The starting design was a 94-residue minibinder, folded into four helices and set against a DUF7693 domain-containing protein from Pseudomonas. Its first two helices faced a largely helical patch of the target.

Target sequence: MSQPLTAREVCQRLRDAALGVVTLRRIGEPTETGHVSVEIGGWRLVLDFEDQRLHQCEHCQCQTGREGSLADWQNYGTDPVSLLSTWELAQIERLLIES

Starting design: SPSISRSTAIEPIRSLRQWLAEEAEKNGKLDARIVEEAMSVARLVAARVSEDIVEFFIRELEKAGLEYDELEEYSPEEVQKHIDVLEKLEEKLQ

From binder helix 1, P12 lay against target L19, L16 against target W87, and W19 against target T86 and W87. From helix 2, V41 met target W87 and E88, and V45 met target L19. Two residues of that helix made polar links: E37 rested on target S85 and hydrogen-bonded to target T86, including its backbone, while R48 formed a salt bridge with target D16.

All structures and binding effects here are model predictions, and experiments might show something different. Each mutant was built on and compared with the template, meaning the best design up to that point. Substitutions always refer to the binder.

## Mutant 1: P12F

P12F scored far below the template. The proline in helix 1 had sat against target L19, but with phenylalanine there the binder could not be placed reliably. An aromatic ring can be a good partner for leucine, provided there is room. The likely reading is that this part of the interface had too little.

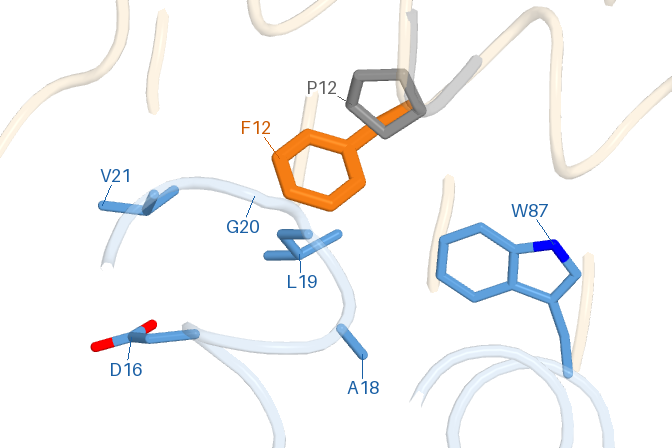
P12F laid onto the template's pose near target D16, L19, V21 and W87, with the old side chain in gray, the new one in orange and target residues in blue. The close-ups each come from a single predicted structure, whose polar contacts are dashed; the text follows the consensus of the predictions, so the two can differ.

## Mutant 2: P12A

With P12A, the design scored above the template and took its place. Alanine only grazed target L19 and W87, where proline had rested more fully on L19, so closer packing does not explain the gain. Alanine favors a helix and restores the backbone NH that proline lacks, which may have steadied helix 1. Together, the two mutants suggest that position 12 suited a small side chain.

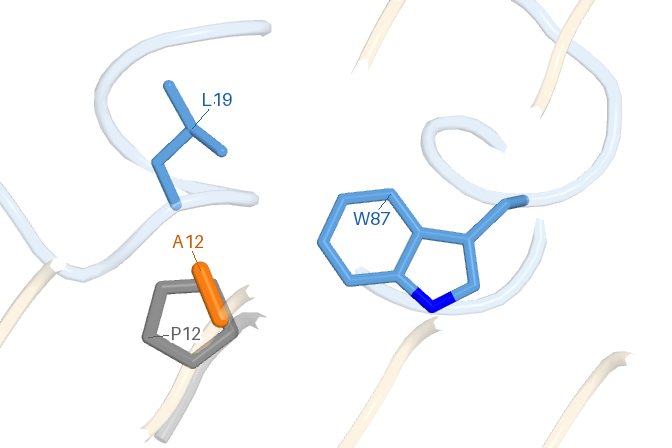
P12A beside target L19 and W87.

## Mutant 3: L16A

L16A fell far below the template. The shortened side chain in helix 1 still touched target W87, but contacts shifted elsewhere. Binder E37 lost one hydrogen bond to target T86, gained bonds to S85 and the W87 backbone, and came to lie against W87. Binder R48 lost its salt bridge with target D16. A methyl group covers much less of a tryptophan ring than leucine does, and the binder may have resettled around the gap.

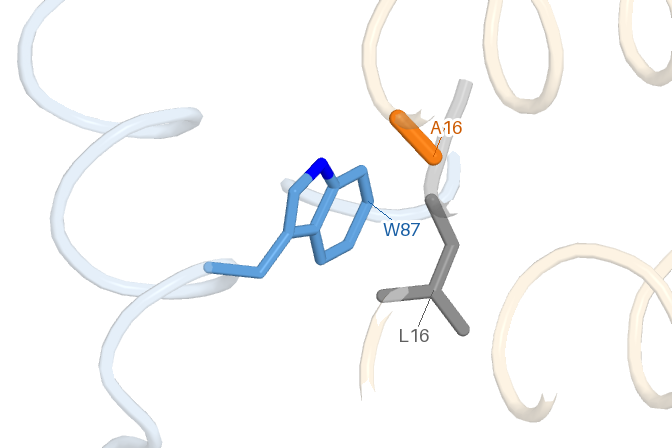
L16A next to target W87.

## Mutant 4: E11N

The E11N mutant scored above the template and was carried forward with P12A. Neither glutamate nor asparagine at this helix 1 position made a lasting contact with the target, so the contacts leave the gain unexplained. Removing a negative charge may have helped indirectly near a site that includes the acidic target residues D16 and E88.

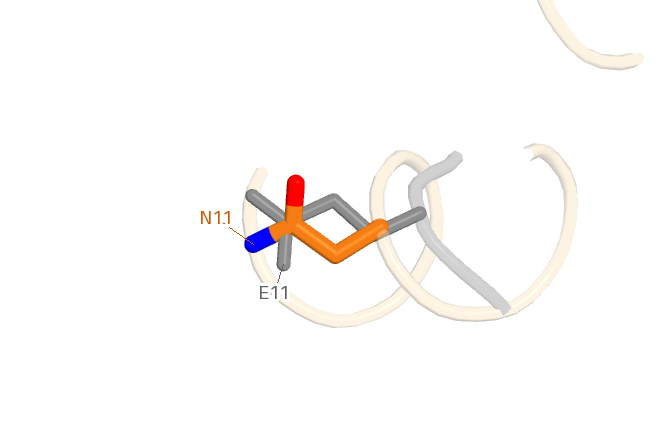
E11N, with no target residue close enough to be drawn.

## Mutant 5: V45L

V45L scored far below the template. In that template, the helix 2 valine only brushed target L19, whereas leucine pressed against it. More hydrophobic contact might look attractive, but the longer side chain may have held the helix away from its preferred seat or crowded its own neighbors.

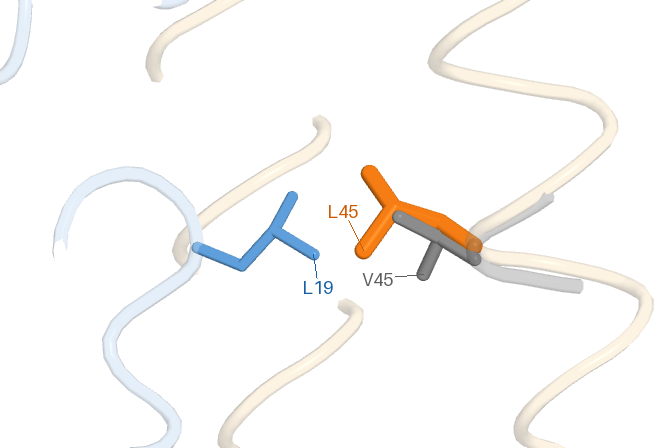
V45L facing target L19.

## Mutant 6: I4Y

I4Y put the design far below the template. Isoleucine, in the binder's opening loop, had made only light contact with target V21. Tyrosine lay against both L19 and V21 of the target, while the salt bridge from binder R48 to target D16 disappeared. The ring plausibly won its local contacts at the cost of disturbing the charged pair.

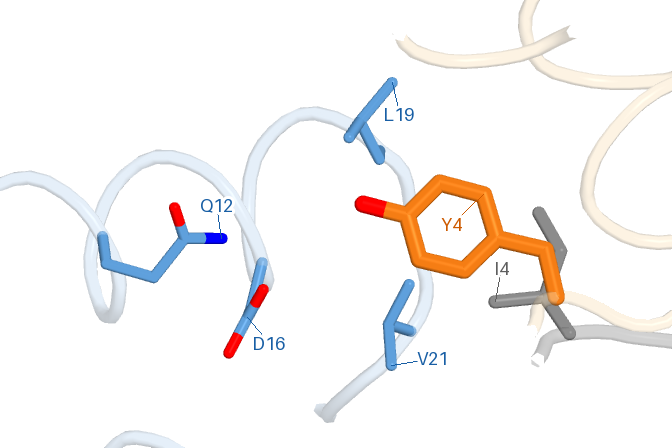
I4Y among target Q12, D16, L19 and V21.

## Mutant 7: S15T+V41I+R48K

The combination S15T+V41I+R48K scored far below the template. In helix 1, S15 had hydrogen-bonded to target Q91, and threonine leaned on target W87 instead. In helix 2, isoleucine kept valine's contact with W87, but lysine made no steady contact where R48 had paired with target D16.

Each change looks conservative, yet lysine lacks arginine's broad guanidinium group, which can hold a carboxylate through two hydrogen bonds. The lost polar links are plausible causes, as is the extra bulk beside W87, and this mutant could not separate them.

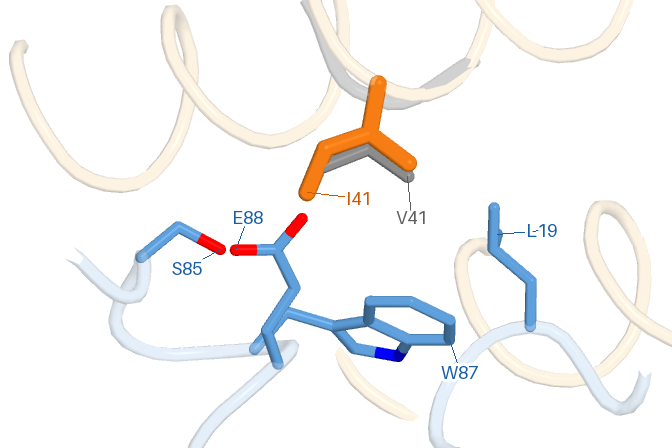
V41I with target L19, S85, W87 and E88.

## Mutant 8: T8E

T8E came in below the template. Both threonine and glutamate, early in helix 1, skimmed target L19, G20 and V21, so the contacts offer no clear explanation. That stretch of the target is nonpolar and may have been a poor neighbor for a carboxylate.

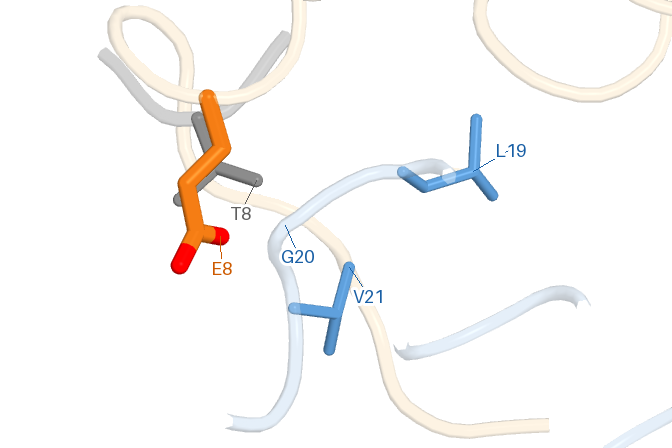
T8E near target L19, G20 and V21.

## Mutant 9: E37F

With E37F, the mutant scored far below the template. The helix 2 glutamate had rested on target S85 and hydrogen-bonded to T86, backbone included, and without it no dependable binding arrangement emerged. A carboxylate can accept bonds from both a backbone NH and a threonine hydroxyl. Phenylalanine can replace neither and adds bulk, so a polar anchor was probably lost.

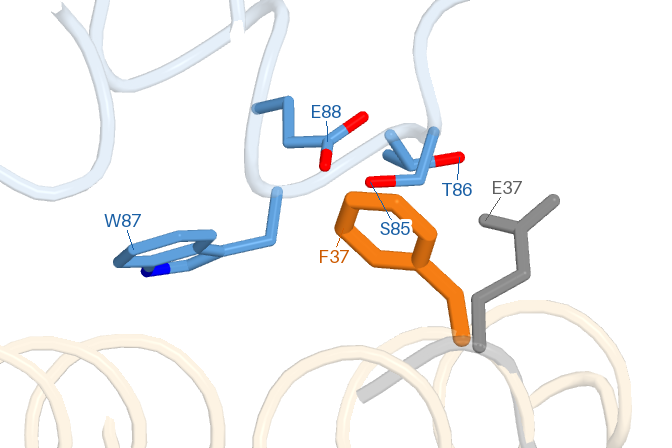
E37F laid onto the template's pose beside target S85, T86, W87 and E88.

## Mutant 10: V41H

V41H also scored far below the template. Valine had sat against target W87 from the middle of helix 2, while the histidine mutant's position on the target was uncertain. Imidazole is larger and more polar than valine's side chain and needs hydrogen-bond partners when buried. It probably fitted poorly in a snug, nonpolar space.

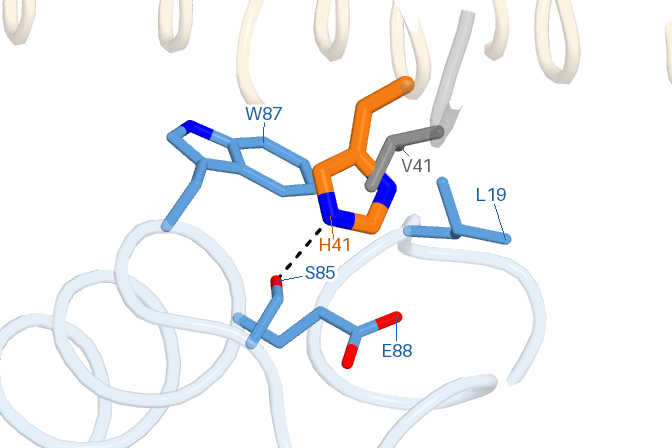
V41H with target L19, S85, W87 and E88.

## Mutant 11: L16I+L44D+F56K

L16I+L44D+F56K scored above the template, and all three substitutions passed into the new one. Isoleucine kept leucine's contact with target W87. Position 44 in helix 2 and position 56 in helix 3 had no persistent target contacts before or after. Elsewhere, binder S15 traded its hydrogen bond to target Q91 for one to W87 and settled against that residue, and binder V41 regained contact with target E88.

Isoleucine preserves the nonpolar bulk that alanine had removed, and its different branching may have refined the fit around W87. The two new charges could also have altered how the helices sat together, so no single substitution can take the credit.

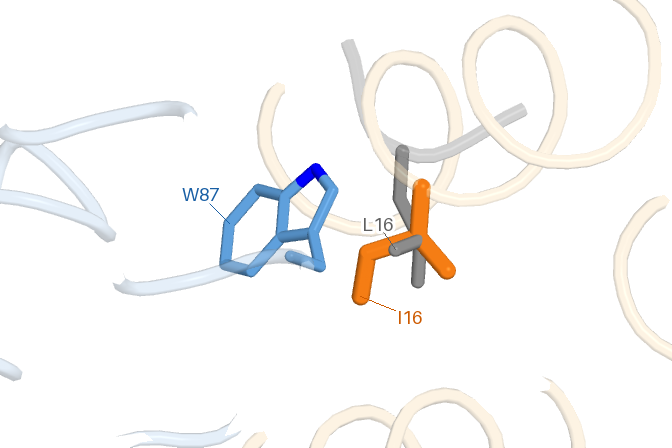
L16I against target W87.

## Mutant 12: S1D+T8N+E37V

S1D+T8N+E37V landed far below the template. Binder S1, at the chain's tip, had lightly touched target Q12, T8 had grazed target L19 and V21, and E37 had held target S85 and T86. The mutant had no well-defined placement. Valine, like phenylalanine, cannot make glutamate's side-chain hydrogen bonds, which makes E37V the leading suspect, although the other two changes may have contributed.

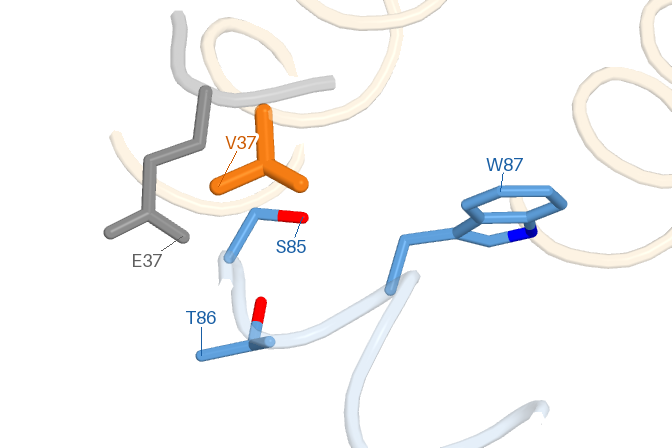
E37V beside target S85, T86 and W87.

## Mutant 13: N27R

N27R scored about level with the template, which was kept. Neither residue at this late helix 1 position engaged the target steadily. The added positive charge apparently had no partner within reach.

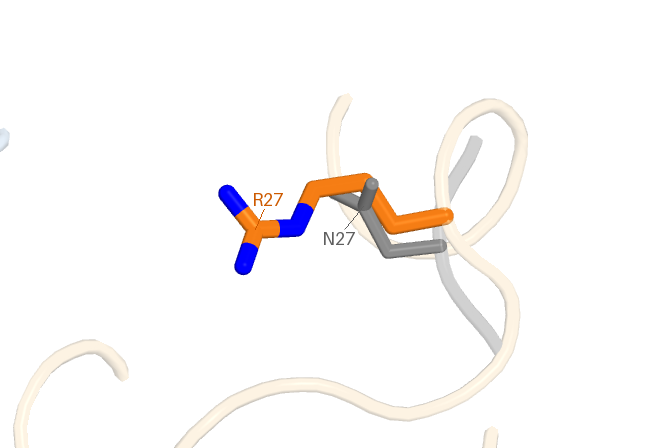
N27R, with no target residue near enough to appear.

## Mutant 14: S15E+A47Y+K92A

For S15E+A47Y+K92A, the result was roughly even with the template, and none was carried forward. Glutamate gave up serine's hydrogen bond and packing with target W87, forming instead a hydrogen bond to target Q91 and a salt bridge with target R94. Position 47 in helix 2 and position 92 in helix 4 made no steady target contact in either form. The new polar links may simply have balanced the lost ones, though effects of the other two substitutions cannot be excluded.

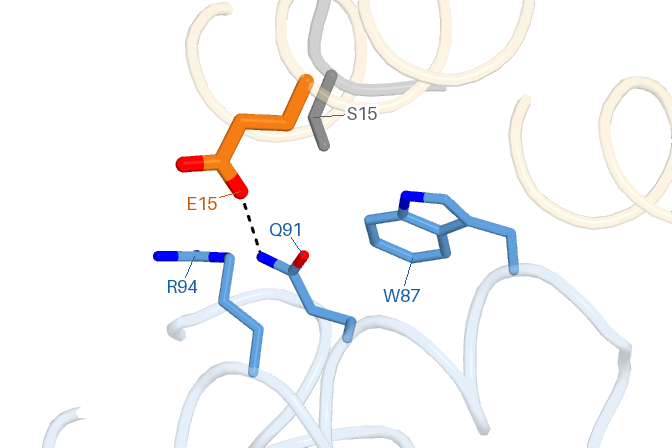
S15E with target W87, Q91 and R94.

## Mutant 15: S15E+I16W+W19F

S15E+I16W+W19F scored far below the template. All three original helix 1 residues had touched target W87, with W19 also covering T86, and the mutant could not be positioned with any certainty. Because S15E had been tolerated in other company, suspicion falls mainly on the aromatic changes. Tryptophan at 16 may have crowded W87, and phenylalanine at 19 offers less surface than the indole it replaced. Neither was tested alone.

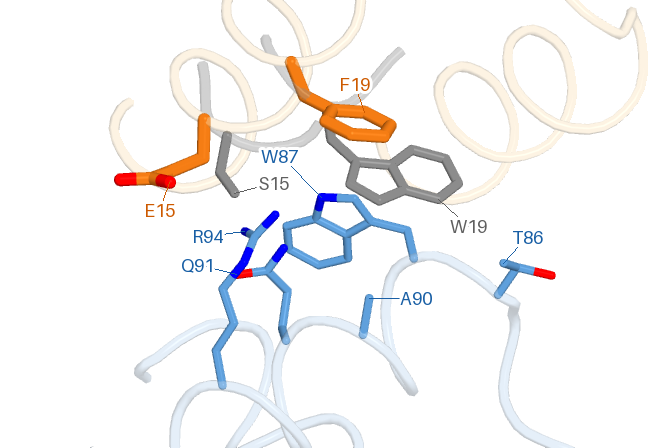
W19F and S15E near target T86, W87, A90, Q91 and R94.

## Mutant 16: S15L

S15L scored about the same as the template and was not adopted. Leucine lost serine's hydrogen bond to target W87 and made only glancing contacts with target W87, Q91 and R94. That bond therefore seemed dispensable, and position 15 appeared to tolerate quite different chemistries.

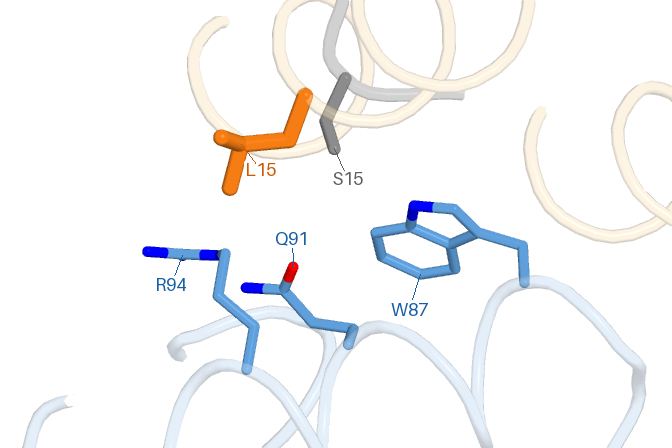
S15L near target W87, Q91 and R94.

## The final design and what the target wants

The best design was mutant 11, carrying E11N+P12A+L16I+L44D+F56K. It scored far above the starting design, and its interface was predicted with confidence.

Final design: SPSISRSTAINAIRSIRQWLAEEAEKNGKLDARIVEEAMSVARDVAARVSEDIVEKFIRELEKAGLEYDELEEYSPEEVQKHIDVLEKLEEKLQ

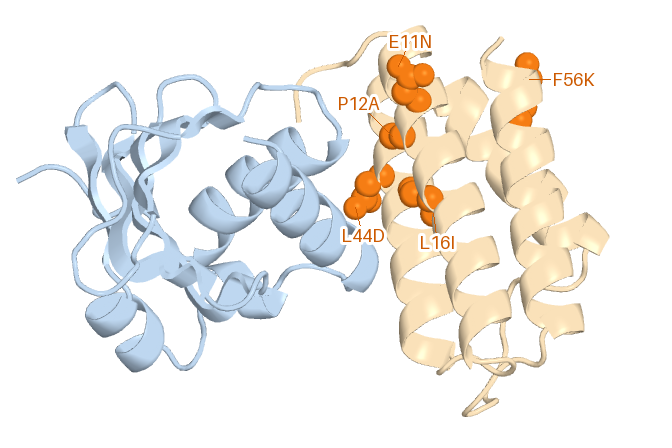
The whole final complex, with the target in pale blue, the binder in pale orange and side chains that differ from the start as orange spheres.

The predictions favored a close, mostly nonpolar fit around target W87, supplied by binder I16, W19 and V41, with S15 alongside. Position 16 appeared to need a mid-sized aliphatic residue such as isoleucine or leucine. Compact valine was favored at 41, and tryptophan at 19 is best retained, although it was never changed alone. Near target L19, small side chains did best: alanine at 12 and valine at 45.

Two polar anchors flanked this core in the modelled complex. Binder E37 hydrogen-bonded to target T86, and both mutants that replaced it lost a defined placement. Binder R48 paired with target D16, a link that was missing from several mutants with large drops, though its contribution was never isolated. Positions 15 and 27 looked more forgiving, and changes without direct contact, such as E11N, could still help.

The predictions argued against extra bulk at binder positions 4, 12 and 45, a negative charge at 8, a shrunken side chain at 16, a polar ring at 41 and a nonpolar residue at 37. They favored keeping the fit around W87 and both anchors over adding contact for its own sake.